# Side chains at the interface of a CdiI minibinder

The target is CdiI from Gammaproteobacteria.

Target sequence: MKELFEVIFEGVNTSRLFFLLKEIESKSDRIFDFNFSEDFFSSNVNVFSELLIDSFLGFNGDLYFGVSMEGFSVKDGLKLPVVLLRVLKYEGGVDVGLCFYMNDFNSAGKVMLEFQKYMNGISADFGFENFYGGLEPASDQETRFFTNNRLGPLL

Starting binder: MKEEIRAFEEKVKNYPYEDLLSGEAVRRVREKLLEMGEAFIERILKKYDLTEEEEKELEEAERQIVDRVVLKAYLVRNIKRKRREKEQ

In silico complex, binder last:
């Protein structure tokens, strides 16, 4: 049985959003299948660009897009075949999510510990309010593996 | 076939989401949208003799349409939960 898990960068500093997305993009072999909530940008894109992110941030109103990432390396030796990246802009903030399927909770827990290390390691560079991971939707605290540097309840 | 794709897109885009406050509710909506997409593909393949390339284009169009709406459902739920958290 496969379940969908996610990690969230919550409250991303908009002046750093492009750089955060380029950092995340650099962990993958390629990105593809952009999906946009509005027709504010071309759908034939295979990299994040400043123009895309500026257009996203400049749009008035709630806005989101998703993109698939192939071969995402959480760390050397731990590679996820496909990760779904989701970017949400709303009044008051921007959140960035990475979603992936796992076959069982034990395997997901091991991946979540590595995501926590990764997200904590870049937190000073990119300025986000919180980071957490859990069973999708990770906003449900009861099914989280971690919140910031705290583990649990699922770990 | 193009008009049927547009009709499918409107149907899925306007799918009535119930309150998306629980993870299980969001997963049920995702499962239903995937079912609708699968049924749509099956109907088109029965109605038309498509070439291999046309089948690929149909499947990609269906996937893009469903993925966009699933993405929206997840993001709408995240917005609702954030609003509730602020009210505390």
């Amino acid at each position: 049985m496969k379940e969908l898990f996610e990690v969230i960068f919550e409250g991303v500093n908009t002046s750093r959003l492009f750089f955060l997305l380029k950092e995340i993009e650099s962990k993958s072999d390629r990105i593809f299948d952009f999906n946009f909530s509005e027709d504010f940008f071309s759908s034939n894109v295979n990299v994040f660009s400043e123009l895309l992110i500026d257009s996203f941030l400049g749009f008035n109103g709630d806005l989101y897009f998703g993109v698939s990432m192939e071969g995402f390396s959480v760390k050397d030796g731990l590679k996820l075949p496909v990760v779904l990246l989701r970017v949400l802009k709303y009044e008051g903030g921007v959140d960035v999510g990475l979603c992936f399927y796992m076959n069982d909770f034990n395997s997901a827990g091991k991946v979540m510990l590595e995501f926590q290390k990764y997200m904590n390691g870049i937190s000073a560079d990119f300025g986000f309010e919180n980071f957490y991971g859990g069973l999708e939707p990770a906003s449900d605290q009861e099914t989280r593996f971690f919140t910031n540097n705290r583990l649990g309840p699922l770990l | 076939m193009k008009e049927e794709i547009r009709a499918f897109e409107e149907k899925v885009k306007n799918y009535p989401y119930e309150d998306l406050l629980s993870g299980e509710a969001v997963r049920r909506v995702r499962e239903k949208l995937l079912e609708m997409g699968e049924a749509f593909i099956e109907r088109i393949l029965k109605k038309y003799d498509l070439t291999e390339e046309e089948e690929k284009e149909l499947e990609e169009a269906e996937r893009q349409i469903v993925d966009r709406v699933v993405l929206k459902a997840y993001l709408v739920r995240n917005i609702k939960r954030k609003r509730r958290e602020k009210e505390q």

All structures and binding outcomes here come from computation, and none has been measured.

## Helix 3 and the target surface around Y64

Problem: What does L71V, in the binder's helix 3, do to the starting design?

Solution: The candidate is predicted to bind more weakly. L71 rests against the target's strand residues Y64, F65 and R86, and the shorter valine may fail to reach them. This is tentative, since the new complex cannot be modelled reliably.

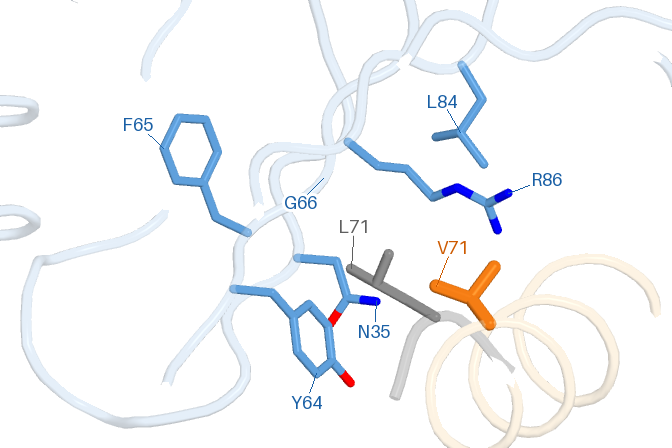
L71V near target Y64, F65 and R86, with the old side chain gray, the new one orange and target residues blue. The close-ups each come from a single predicted structure, whose polar contacts are dashed; some don't hold up in repeat predictions, and the text doesn't count them.

Problem: How does R68F, one turn earlier, compare?

Solution: The modelled interaction gets weaker. R68 donates a hydrogen bond to the backbone of target F36, which a phenylalanine side chain cannot do. The site may prefer a polar residue, though the candidate's placement is uncertain.

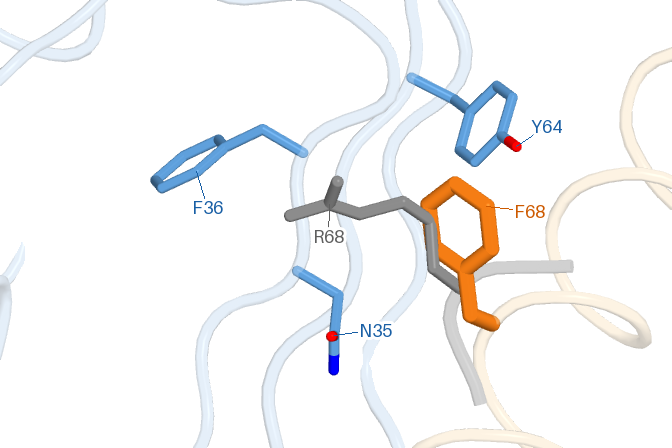
R68F beside target N35, F36 and Y64.

Problem: What follows from K72L, also in helix 3?

Solution: Predicted binding is far weaker, with no dependable docked arrangement. K72 lies against target Y64. Lysine offers a flexible hydrocarbon stem for the ring and a charged tip for water, a combination that branched leucine probably cannot match.

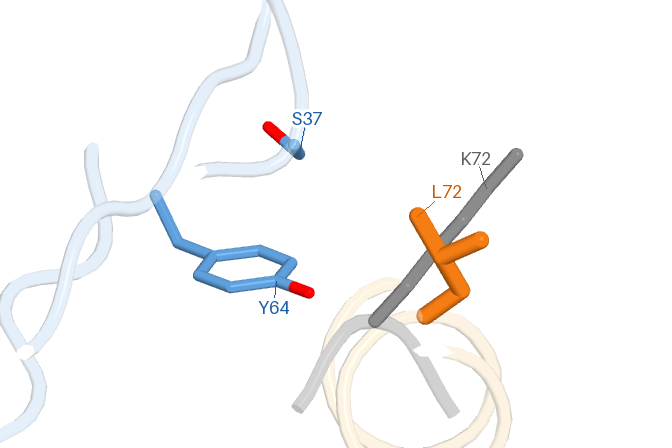
K72L with target S37 and Y64.

Problem: Near the end of helix 3, does R83V matter?

Solution: It does, and the candidate is expected to bind more weakly. R83 only grazes target D62, and the new binding geometry is unresolved, so the contacts explain little. Lost attraction between opposite charges is one possibility.

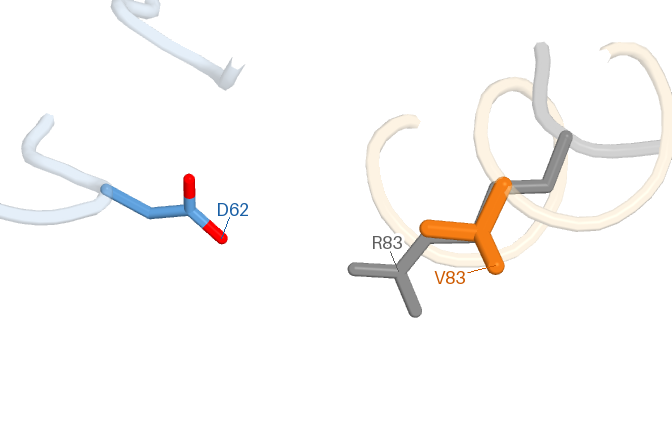
R83V next to target D62.

Problem: What happens with L75Y, in the middle of helix 3?

Solution: This candidate is predicted to bind far more tightly and becomes the current lead. Leucine touches target Y64 and L88. Tyrosine keeps both, reaches target D62, and hydrogen bonds to D62 and the backbone of K89. A ring with a polar tip appears to suit this hydrophobic patch and its polar rim. Elsewhere, binder R27, R30 and R68 gain contact with target L135, L4 and N35, respectively.

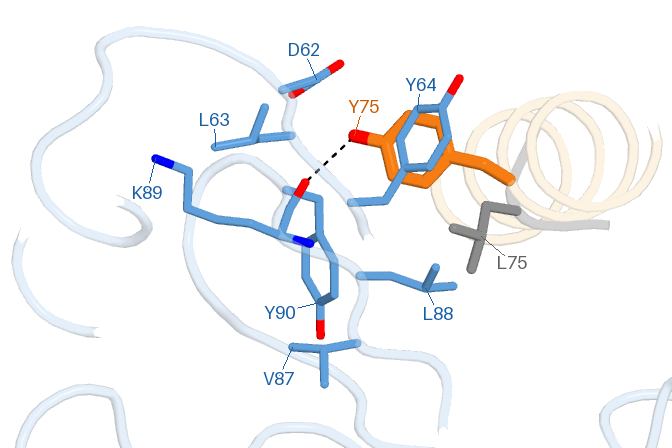
L75Y among target D62, Y64, L88 and K89.

Problem: With Y75 carried forward, what does L71F do?

Solution: The modelled interaction gets much weaker. Phenylalanine still meets target Y64 and R86, and exchanges F65 for G66. Binder R83 gains a salt bridge to target D62, but binder R68 loses its bonds to target F36 and D39, and binder R27 leaves target L135. The bulkier ring seems to shift how the binder sits.

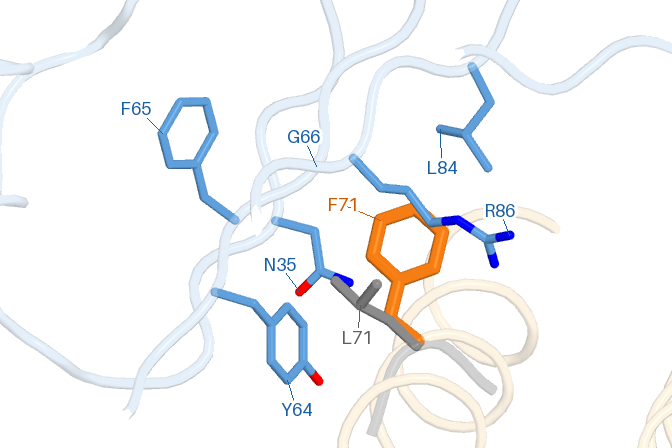
L71F facing target Y64, F65, G66 and R86.

Problem: How does the current lead respond to R68K?

Solution: Predicted binding is about the same, and R68 stays. Lysine preserves the contact with target N35 and the salt bridge to D39, but lacks the hydrogen bond to the F36 backbone. That bond therefore looks dispensable.

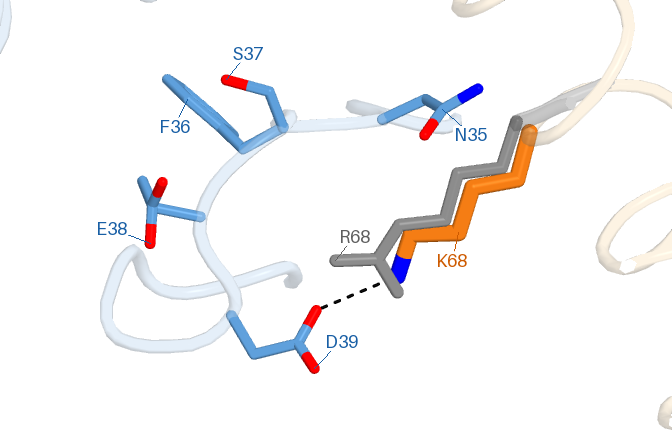
R68K alongside target N35, F36 and D39.

## Helix 2 and the middle of helix 3

Problem: What is the effect of V26Y, in the binder's helix 2?

Solution: The modelled interaction gets stronger, making this the current lead. Valine scarcely reaches target E136, whereas tyrosine hydrogen bonds to it and lies against both E136 and P137. Binder R27 also gains contact with E136. The longer side chain probably spans the gap to this loop, offering a ring to the proline and a hydroxyl to the carboxylate.

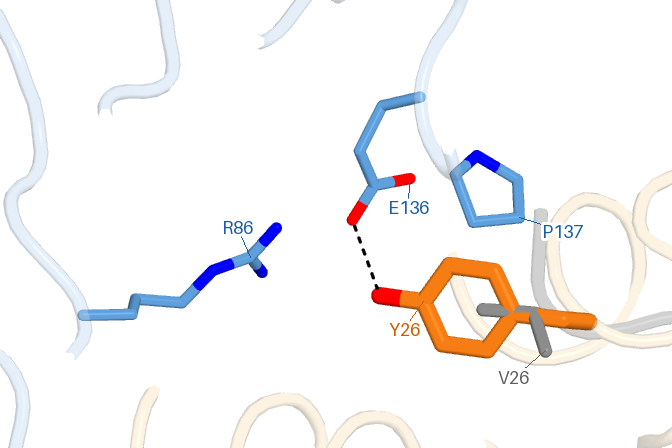
V26Y near target R86, E136 and P137.

Problem: In a binder carrying Y26 and Y75, how does K72V fare?

Solution: It is predicted to bind more weakly. Valine only brushes target Y64, where lysine lies along it, and binder G23 and R77 lose their bonds to target D140. As with leucine, a shorter, uncharged side chain appears to be a poor substitute.

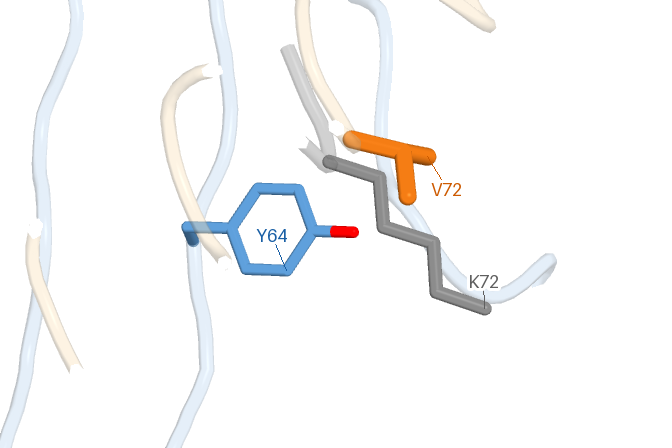
K72V beside target Y64.

Problem: Back on helix 2, what comes of R27W?

Solution: Computed binding weakens sharply. R27 contacts target L135 and E136 and hydrogen bonds to the E136 backbone, while tryptophan finds no lasting partner. Hydrogen bonds from binder G23 to target D140 and from binder Y75 to target D62 also disappear. A flexible, positive side chain likely fits this acidic loop better than a rigid ring.

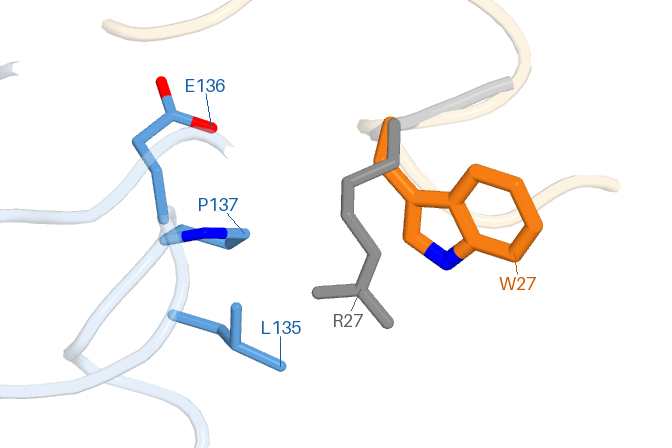
R27W with target L135, E136 and P137.

Problem: What does R68T change on helix 3?

Solution: The modelled interaction holds roughly steady, and the current lead is kept. Arginine touches target N35, hydrogen bonds to the F36 and S37 backbones and pairs with D39. Threonine instead hydrogen bonds to N35, which binder L71 now touches too. Taken with lysine and phenylalanine, this suggests that polarity matters more here than charge or length.

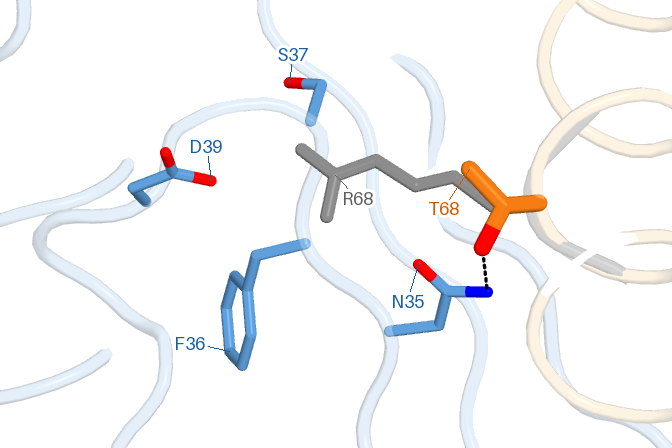
R68T near target N35, F36, S37 and D39.

## The target's strands and its E136–P137 loop

Problem: How does Y74W, in helix 3, compare with the current lead?

Solution: The candidate is predicted to bind more tightly and takes over as the current lead. Tyrosine hydrogen bonds to target E6 and contacts E6, R86, L88 and E136. Tryptophan keeps R86 and L88 and trades the acidic residues for Y64, so its broader ring may cover the strands better. Binder L71 gains target G66, and binder I79 gains target D62 and L88. These gains apparently outweigh the hydrogen bonds lost by binder G23 and R27, and the contact lost between binder R68 and target N35.

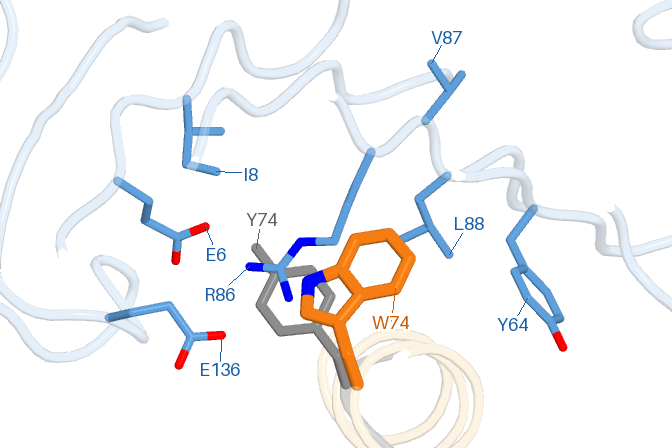
Y74W among target E6, Y64, R86, L88 and E136.

Problem: With Y26 and W74 now in the binder, what does Y75L do?

Solution: The modelled interaction gets far weaker. Tyrosine spans target D62, L63, Y64 and L88, while leucine retains only Y64. Binder L71, K72 and I79 also lose contacts. Y75 shows no hydrogen bond in the current lead, so much of its value probably comes from the ring's coverage.

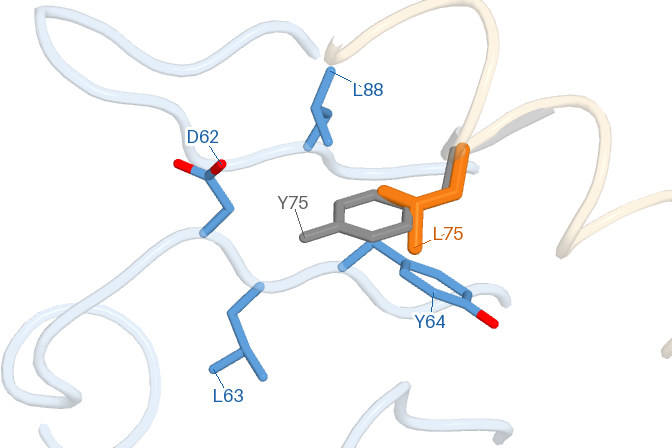
Y75L facing target D62, L63, Y64 and L88.

Problem: Where does Y26I leave the binder?

Solution: It is expected to bind more weakly. Isoleucine still touches target P137, but gives up tyrosine's contact and hydrogen bond with E136. Binder R27 and R30 pick up interactions with that glutamate, seemingly without making up the loss. Like valine, isoleucine may lack the necessary reach and polar tip.

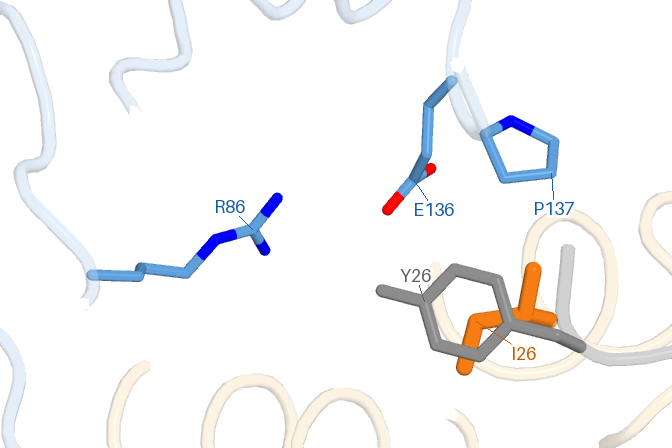
Y26I beside target R86, E136 and P137.

Problem: What results from the replacement W74E?

Solution: Predicted binding gets weaker. Glutamate stays against target R86 and L88 and even forms a salt bridge with R86, but it loses Y64 and sits near the target's negative E6 and E136. Binder L71 and I79 also lose the contacts that arrived with tryptophan. Repulsion and reduced coverage plausibly cost more than the salt bridge returns.

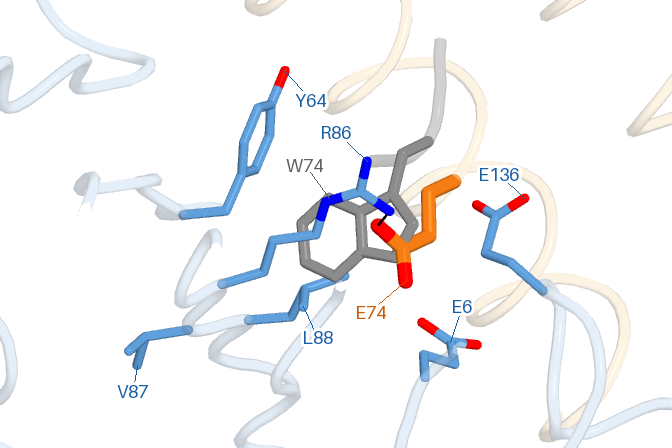
W74E near target E6, Y64, R86, L88 and E136.

Problem: How does R27E, on helix 2, affect the current lead?

Solution: The candidate is predicted to bind more weakly. Arginine here contacts target L135 and P137, and glutamate keeps only P137. Binder K72 also leaves target Y64 for a salt bridge with target E38. Together with the tryptophan result, this suggests a preference for arginine's reach and positive charge beside the acidic loop.

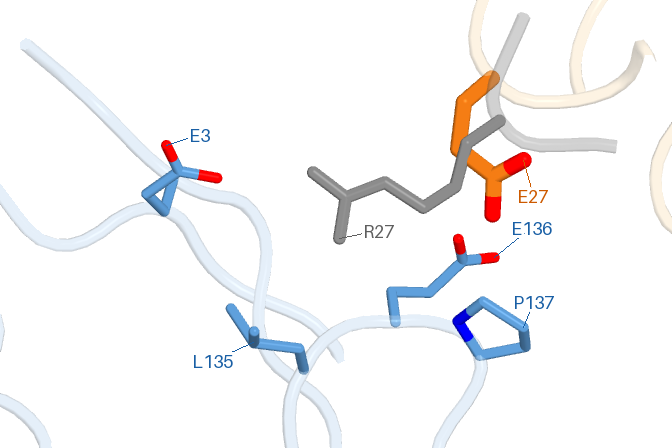
R27E with target E3, L135, E136 and P137.

## The whole interface

The best design of the series carries V26Y, Y74W and L75Y. It is predicted to bind far more tightly than the start, and its interface is modelled with confidence.

Final binder: MKEEIRAFEEKVKNYPYEDLLSGEAYRRVREKLLEMGEAFIERILKKYDLTEEEEKELEEAERQIVDRVVLKAWYVRNIKRKRREKEQ

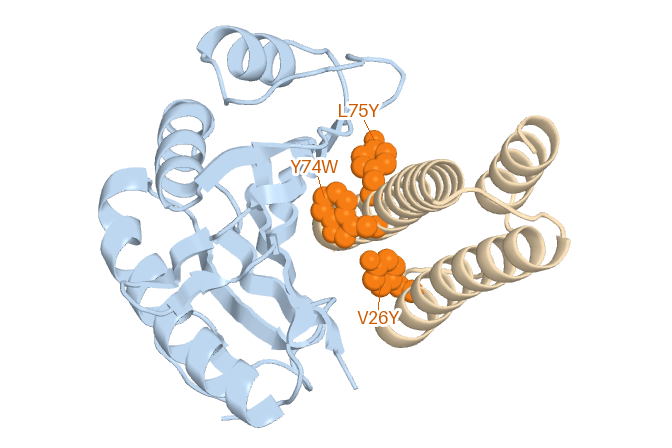
The final complex, with the target pale blue, the binder pale orange and the side chains changed by V26Y, Y74W and L75Y as orange spheres.

Against the target's Y64, R86 and L88, the predictions favor a closely fitted cluster on binder helix 3: tyrosine at 75 above all, tryptophan at 74, leucine at 71 and lysine at 72. On helix 2, they favor tyrosine at 26 and arginine at 27, facing target L135, E136 and P137. Binder position 68 is more tolerant, accepting the polar arginine, lysine or threonine.

Around this core, the final model pairs positive binder residues with acidic target residues: R30 with E136, R63 with D33, R77 with D140, K82 with E10 and D95, R83 with D62, and K86 with E91. Of these binder positions, only 83 is varied, and arginine is preferred there over valine.

The predictions argue against shrinking or enlarging binder L71, placing branched hydrophobic residues at 26, 72 or 75, placing glutamate at 27 or 74, and putting a bulky ring at 27 or 68. They favor aromatic side chains at 26, 74 and 75, where a ring has room to lie against the target.